The target, a lipid/polyisoprenoid-binding YceI-like domain-containing protein from Bacillota: MWNRSYNVIMRTPIGARYGTVSVTVDNSTISGMLDILKKANPFHGNINKKGDCRIKGELTTLMRTIPYNATGRITKEALVLKLKGERESFEITGTVSAPIPVKEQII

The starting design, a 78-residue helical minibinder: SEERQVLLFAEFALQDAAFESSPEQQRRKFREIQREFRRMLRRLRRRGASEATLRRLEREFRRMEDRMLLIMAQAEQQ

In silico complex, binder last:
């Protein structure tokens, strides 16, 4: 079991959007949160030992909910995902966020 | 389609603007979104979109704006 956070860019036909992804990987399962468009959007799926994954989730906007399937690769260092909804596709790429050293910052 | 892309742009951009923490940033982004939306409609007109299509897109955009403005007004009362 491991978890990571990533700073991500979602590329759409209409421009880039920025956010974060957090994941928890437990054996062959992956779950997490895509924080984009100012909303936290949970997802879940499966992942192999090489990091190849198949994910399902929803993007929630003020107007609607957009269900998607995603495929790609998530490793401890980076992620690449292609999200496919009913009519559109988006690409998400990201790199792991460095954790802030908590011990040295506590007085 | 390009029509769907225009509506997707408006939806995503207005959502980002509605949740900006600074009213100054909200207003700036709102104006930028309006300008970009009008540029998109001009491009569609040049490519042969009918006036009925353009008016429909304008109505959809106005509905999204109204929803964003409502959300912004509710947040101010907190």

The site spanned strands and loops of the target, where hydrophobic residues, including Met10, Ile14, Leu37, Leu62, Met63 and Phe90, lay alongside the basic Arg17, Lys38, Lys39, Arg64 and Arg87. Binder helix 1 made most of the contacts, while helix 3 rested against target Leu62 and Met63.

All structures and binding outcomes here were computed, and none was tested experimentally. Each trial made one or more swaps in the baseline, the best binder up to that point.

## Trial 1: Positions 9, 13 and 15

F9R, A13Y and Q15K changed helix 1. Phe9 had touched target Ile14, Ala13 had grazed Arg17, and Gln15 had hydrogen-bonded to the target backbone at Leu37 and Leu62. The result was predicted to be a looser binder than the baseline. Its placement was uncertain, but two added positive charges may have suited this basic site poorly.

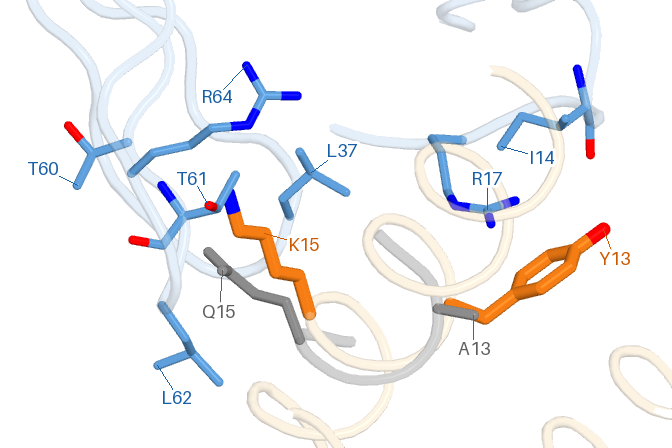
Q15K and A13Y overlaid on the baseline pose near target Arg17, Leu37 and Leu62, with old side chains gray, new ones orange and target residues blue. Only one of the repeated predictions is pictured each time, with dashes for its possible hydrogen bonds; the discussion ignores those that don't recur across predictions.

## Trial 2: Positions 9, 12 and 15

F9Y and Q15R came with F12M, which replaced a ring nestled among target Met10, Leu37, Thr61 and Phe90. The predicted outcome for binding was a large loss. No reliable pose emerged; a flexible methionine may have filled that hydrophobic patch less well, though its effect was not isolated.

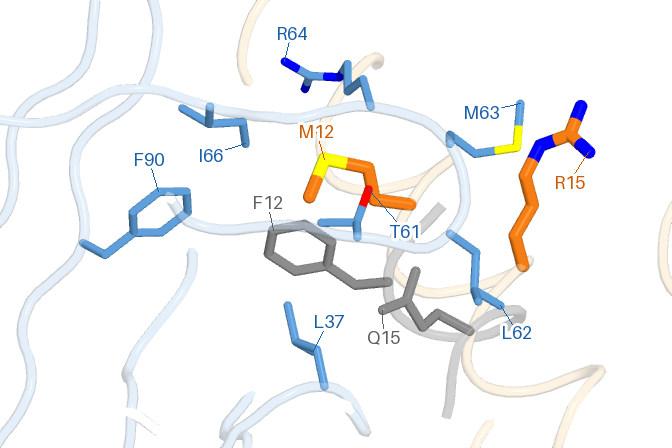
F12M and Q15R near target Leu37, Thr61, Leu62 and Phe90.

## Trial 3: Positions 9, 11 and 12

F9Y, E11D and F12E altered both phenylalanines and Glu11, which had hydrogen-bonded to target Thr61 and formed a salt bridge with Arg64. These swaps yielded a much looser binder in the prediction. The new contacts could not be assigned, but burying a carboxylate in place of Phe12 would probably be costly.

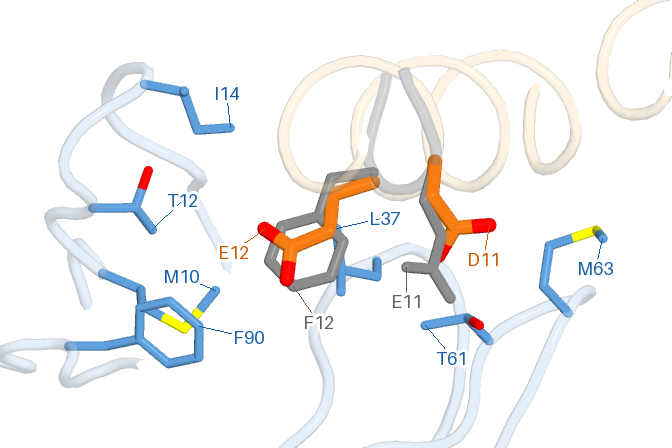
F12E and E11D overlaid on the baseline pose near target Met10, Leu37, Thr61 and Phe90.

## Trial 4: Positions 5, 11 and 18

Q5K, E11Y and A18F replaced Gln5 beside target Pro13, Glu11 beside Arg64, and Ala18 at the edge of Leu62. Introduced together, they severely impaired modeled binding. The variant found no clear position on the target. Losing the acid at position 11 while adding bulky rings was one plausible cause.

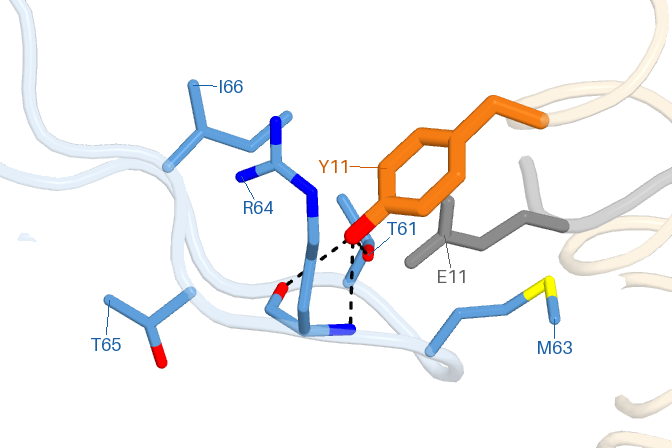
E11Y near target Thr61, Met63 and Arg64.

## Trial 5: Positions 9, 12 and 20

F9R and F12L removed the rings facing target Ile14 and Leu37, while E20Q changed a loop residue that had brushed target Lys38. Of the two designs, the baseline was by far the better predicted binder. Without a trustworthy pose, the loss of aromatic packing remained only a likely explanation.

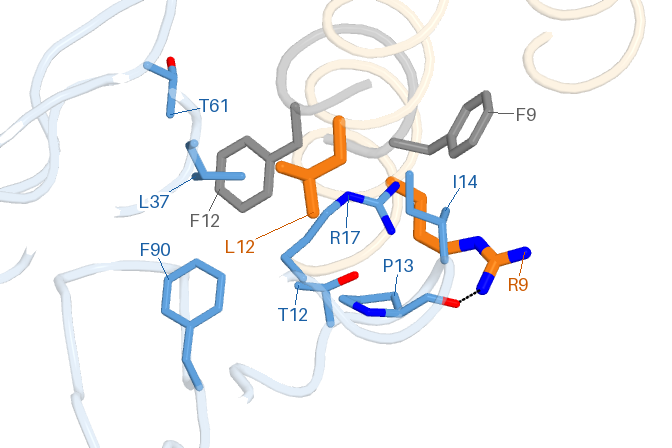
F12L and F9R near target Pro13, Ile14, Leu37 and Phe90.

## Trial 6: Positions 4, 11 and 13

R4Y replaced an arginine lying against the like-charged target Arg87, E11D shortened the acid paired with Arg64, and A13V added bulk near Arg17. The resulting binder was predicted to be looser than the baseline. Its contacts were unresolved, and any relief of charge repulsion was apparently outweighed.

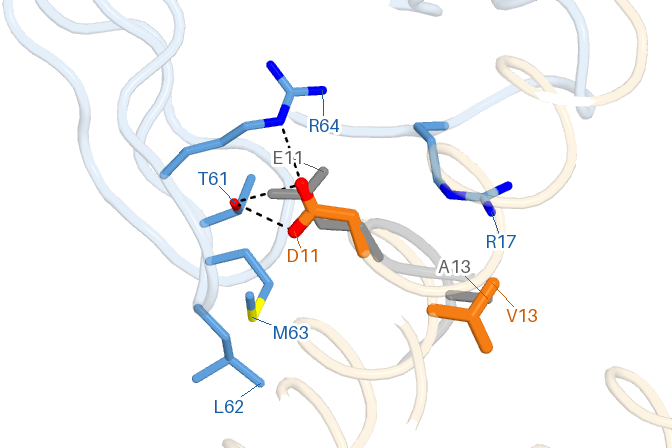
E11D and A13V near target Arg17, Thr61 and Arg64.

## Trial 7: Position 9

F9I alone replaced the ring resting on target Ile14. The computed effect on binding was a large loss, and no convincing complex formed. Because isoleucine is also hydrophobic, this suggested that the position needed phenylalanine's reach or flat shape, or that β-branching suited the helix poorly.

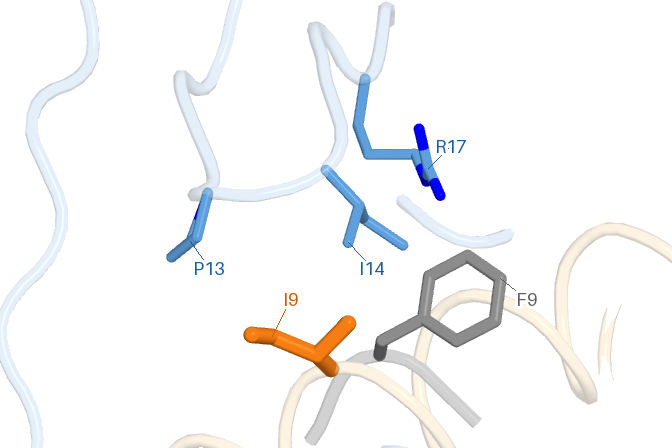
F9I near target Pro13, Ile14 and Arg17.

## Trial 8: Positions 11, 15 and 19

E11L and Q15T changed the polar residues around target Thr61, and F19Y added a hydroxyl to the ring against target Lys38, Lys39 and Leu62. Together they yielded a far weaker predicted binder. The pose was uncertain, but leucine could not supply Glu11's polar bonds, which may have contributed.

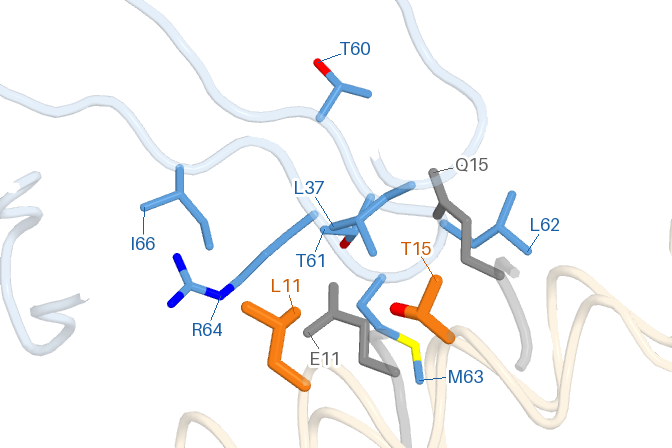
Q15T and E11L near target Leu37, Thr61, Leu62 and Arg64.

## Trial 9: Position 36

E36L changed a helix 2 glutamate that had made no lasting contact with the target. When introduced, it greatly improved predicted binding, and the variant became the baseline.

Leu36 packed against target Ile14, probably extending the hydrophobic interface where a charged side chain had offered little. Helix 1 also adjusted. Phe9 gained contact with target Thr12 and Pro13, and Gln5 left Pro13 to hydrogen-bond with the target backbone at Ser89, while Leu8 lost contact with target Phe90.

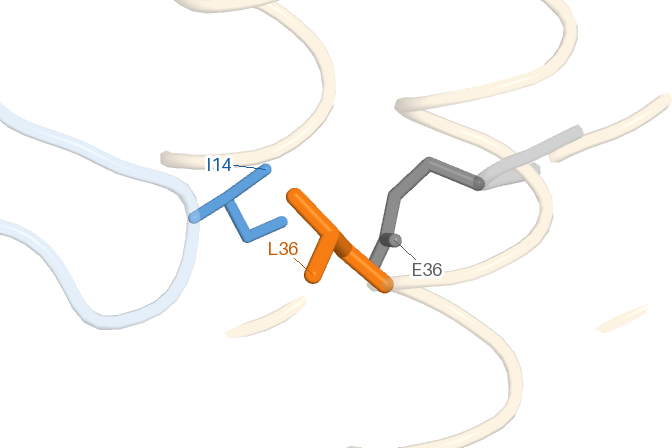
E36L beside target Ile14.

## Trial 10: Positions 9, 11 and 71

F9H and E11R came with I71L in helix 3. Phe9 had touched target Thr12, Pro13 and Phe90; Glu11 had paired with Arg64; and Ile71 had rested on Leu62 and Met63. Between baseline and variant, the prediction strongly favored the baseline. No dependable pose was found, though repulsion between the new arginine and target Arg64 was a plausible contributor.

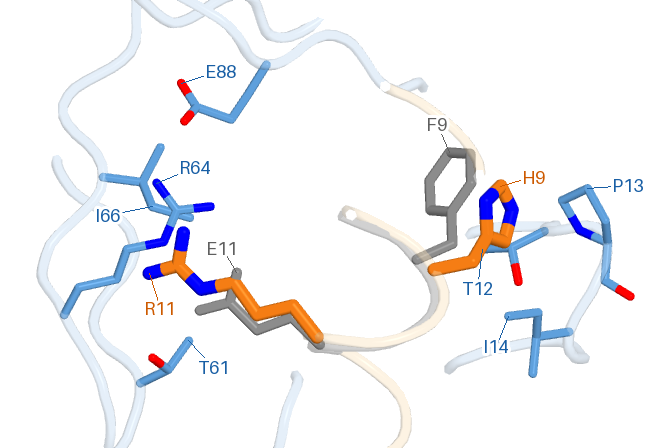
F9H and E11R overlaid on the baseline pose near target Thr12, Pro13, Thr61 and Arg64.

## Trial 11: Positions 9, 12 and 16

F9R and F12I removed both rings adjoining target Phe90, and D16E lengthened an acid bridging target Arg17 and Lys38. The variant was expected to bind much more loosely than the baseline. It could not be placed reliably, but as in trial 5, lost aromatic packing was a likely cause.

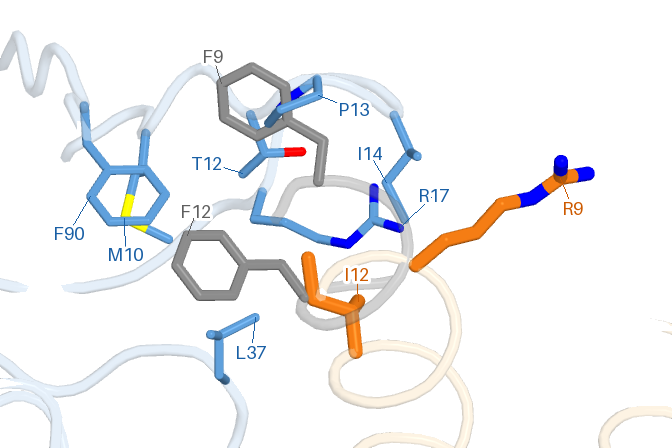
F12I and F9R near target Met10, Pro13, Leu37 and Phe90.

## Trial 12: Position 11

E11R alone reversed the charge of the residue bonded to target Thr61 and Arg64. The outcome for modeled binding was a large loss. Although the new geometry was unclear, the likely reason was that a salt bridge had given way to repulsion. This swap was thus damaging even without its partners from trial 10.

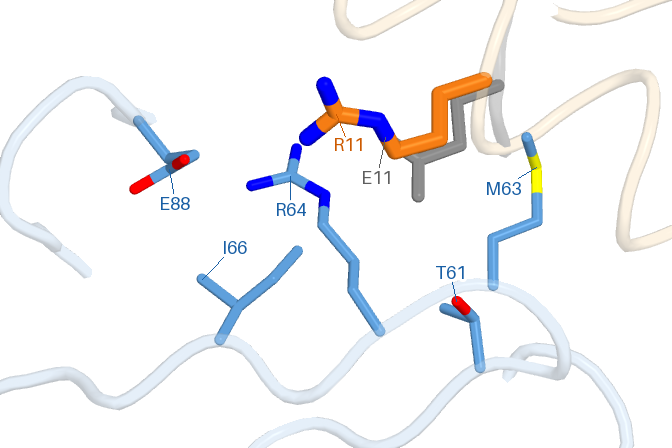
E11R overlaid on the baseline pose near target Thr61, Met63 and Arg64.

## Trial 13: Positions 5, 16 and 19

Q5Y, D16Q and F19M replaced, respectively, the partners of the target's Ser89 backbone, its Arg17 and Lys38 charges, and its surface at Lys38 and Leu62. They yielded a much looser predicted binder with no well-defined pose. Neutralizing Asp16 would remove its salt bridges, but the blame could not be divided among the swaps.

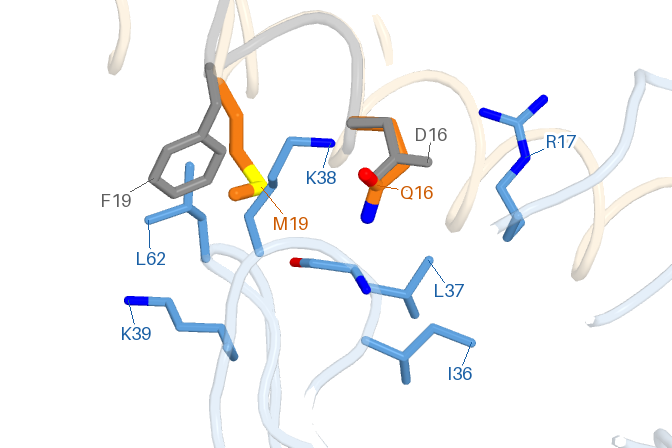
D16Q and F19M overlaid on the baseline pose near target Arg17, Lys38 and Leu62.

## Trial 14: Positions 1, 19 and 40

S1D, F19Y and M40Q were combined. Ser1 had lacked a stable partner, Phe19 had lain against target Lys38 and Leu62, and Met40 in helix 2 had touched target Pro13. The swaps improved predicted binding, and all three entered the baseline.

Tyr19 kept the ring's packing and added a hydrogen bond to target Lys39. Gln40 still touched Pro13, and Asp1 stayed free. The new bond may have helped, but F19Y was not tested alone and had also been part of the loss in trial 8.

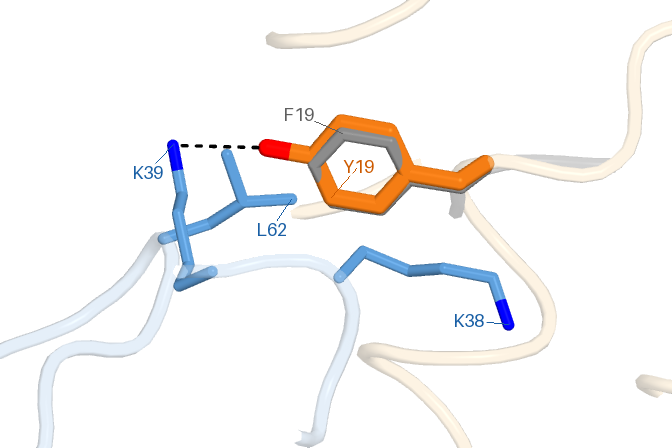
F19Y near target Lys38, Lys39 and Leu62.

## Trial 15: Positions 15, 22 and 30

Q15M replaced the amide bonded to the target backbone at Leu37 and Leu62, while S22D in a loop and F30Y in helix 2 lay outside the interface. Neither variant nor baseline was clearly the better predicted binder, so the baseline stayed. Met15 packed against target Leu37, Lys39, Thr61 and Leu62, and Glu11 gained a hydrogen bond to the backbone of target Met63. These contacts may have offset the lost bonds.

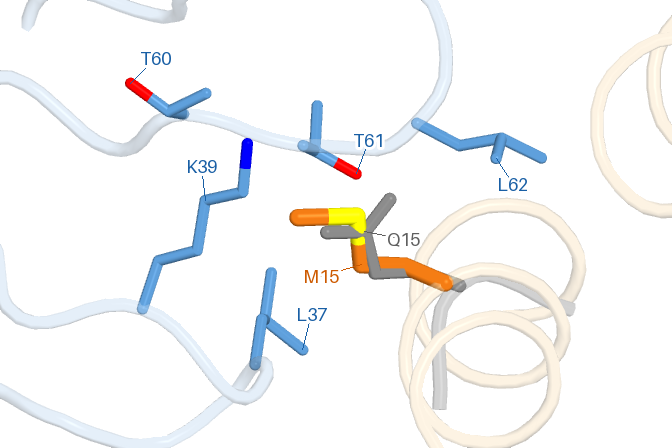
Q15M near target Leu37, Lys39, Thr61 and Leu62.

## Trial 16: Positions 4, 8 and 11

R4Q, L8F and E11D changed residues touching target Arg87, Glu88 and Arg64, respectively. The result was predicted to bind about as tightly as the baseline and was not kept.

Gln4 met Arg87 without charge repulsion, and Phe8 spread across target Arg64, Arg87 and Glu88. Asp11 lost the salt bridge but hydrogen-bonded to target Thr61 and the backbone of Leu62 and Met63, while Tyr19 lost its bond to Lys39. Gains and losses apparently balanced, so the shorter acid was tolerable in this company.

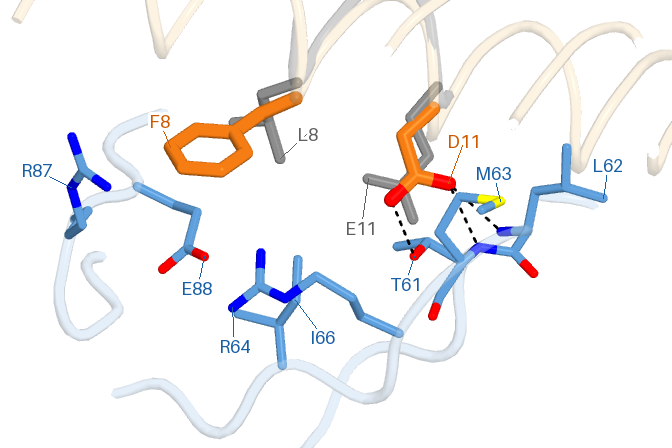
E11D and L8F near target Thr61, Arg64, Arg87 and Glu88.

## Trial 17: Positions 9, 15 and 19

Q15M returned with F9Q and Y19N. Phe9 had by now packed among target Met10, Thr12, Pro13, Ile14 and Phe90, and Tyr19 had engaged Lys38, Lys39 and Leu62. The predicted outcome was a large loss, with no settled binding arrangement. Since Q15M had been tolerated earlier, removal of the rings was the likelier cause.

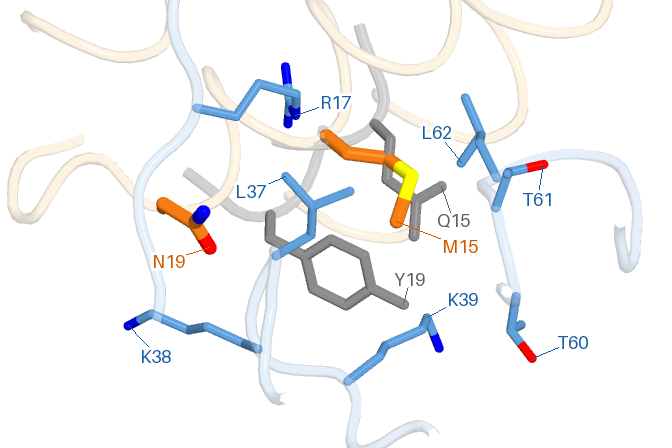
Q15M and Y19N near target Leu37, Lys38, Lys39 and Leu62.

## Trial 18: Position 22

S22D alone added a negative charge at a loop position with no regular target contact. It yielded a binder about equivalent to the baseline in the prediction and was set aside. Asp22 also stayed clear of the target, consistent with the lack of effect.

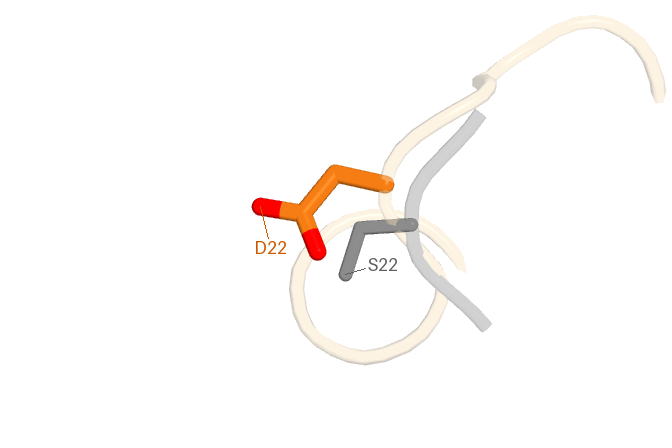
S22D, with no target residue close enough to be drawn.

## Trial 19: Positions 22, 29 and 30

S22D was joined by K29Q and F30Y in helix 2, all at positions without persistent target contacts. Together they improved predicted binding and were kept.

None of the new residues engaged the target, so their own contacts did not explain the gain. Elsewhere, Glu11 and Gln15 gained hydrogen bonds to the target backbone at Met63 and Thr60, respectively, although some packing was lost, including that of Tyr19 on target Leu62. A subtle shift of the helices, or a more negative binder facing a basic site, might have been responsible.

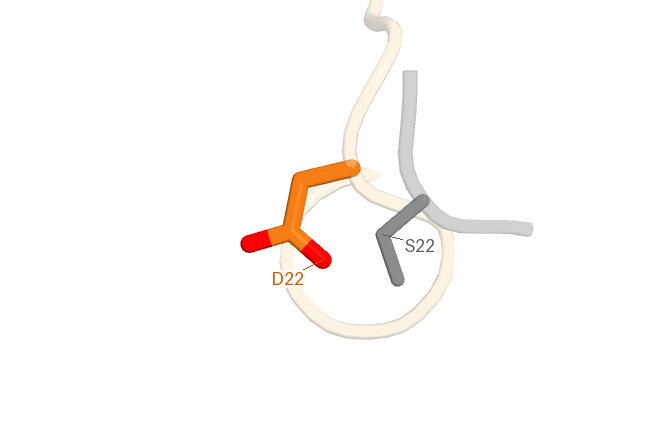
S22D with the earlier binder overlaid on the variant's pose and no target residue close enough to be drawn.

## The best design and what the target favored

The design from trial 19 was the best overall and was predicted to bind far better than the start. It carried S1D, F19Y, S22D, K29Q, F30Y, E36L and M40Q.

Its sequence: DEERQVLLFAEFALQDAAYESDPEQQRRQYREIQRLFRRQLRRLRRRGASEATLRRLEREFRRMEDRMLLIMAQAEQQ

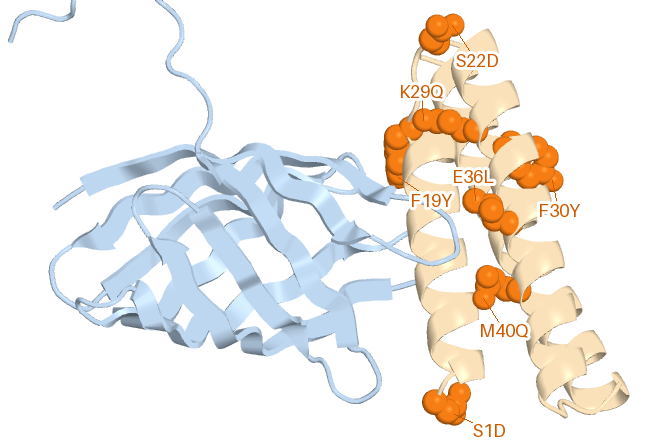
The whole final complex, with the target pale blue, the binder pale orange and side chains that differ from the start as orange spheres.

The predictions favored a hydrophobic center built on two binder phenylalanines: Phe9 against the target loop from Thr12 to Ile14, and Phe12 among target Met10, Leu37, Leu59, Ile66 and Phe90. Leucine at position 36 extended that center over target Ile14 and gave the one large gain. Met64 and Arg67 in helix 3 covered target Met63 but were never varied.

Around the center, the models favored acids at binder position 11, facing target Thr61 and Arg64, and at position 16, facing Arg17 and Lys38. Glutamine at 15 bonded to the target backbone, though methionine was tolerated in one combination, and an aromatic ring at 19 lay against the target's lysines.

The clearest things to avoid were arginine at 11 and isoleucine at 9, each of which sharply weakened predicted binding on its own. Every variant that replaced Phe12 or Asp16, or removed the ring at 19, also fared much worse, although always alongside other swaps. The predictions therefore favored keeping these rings and acids while adding hydrophobic contact at the edge of the interface.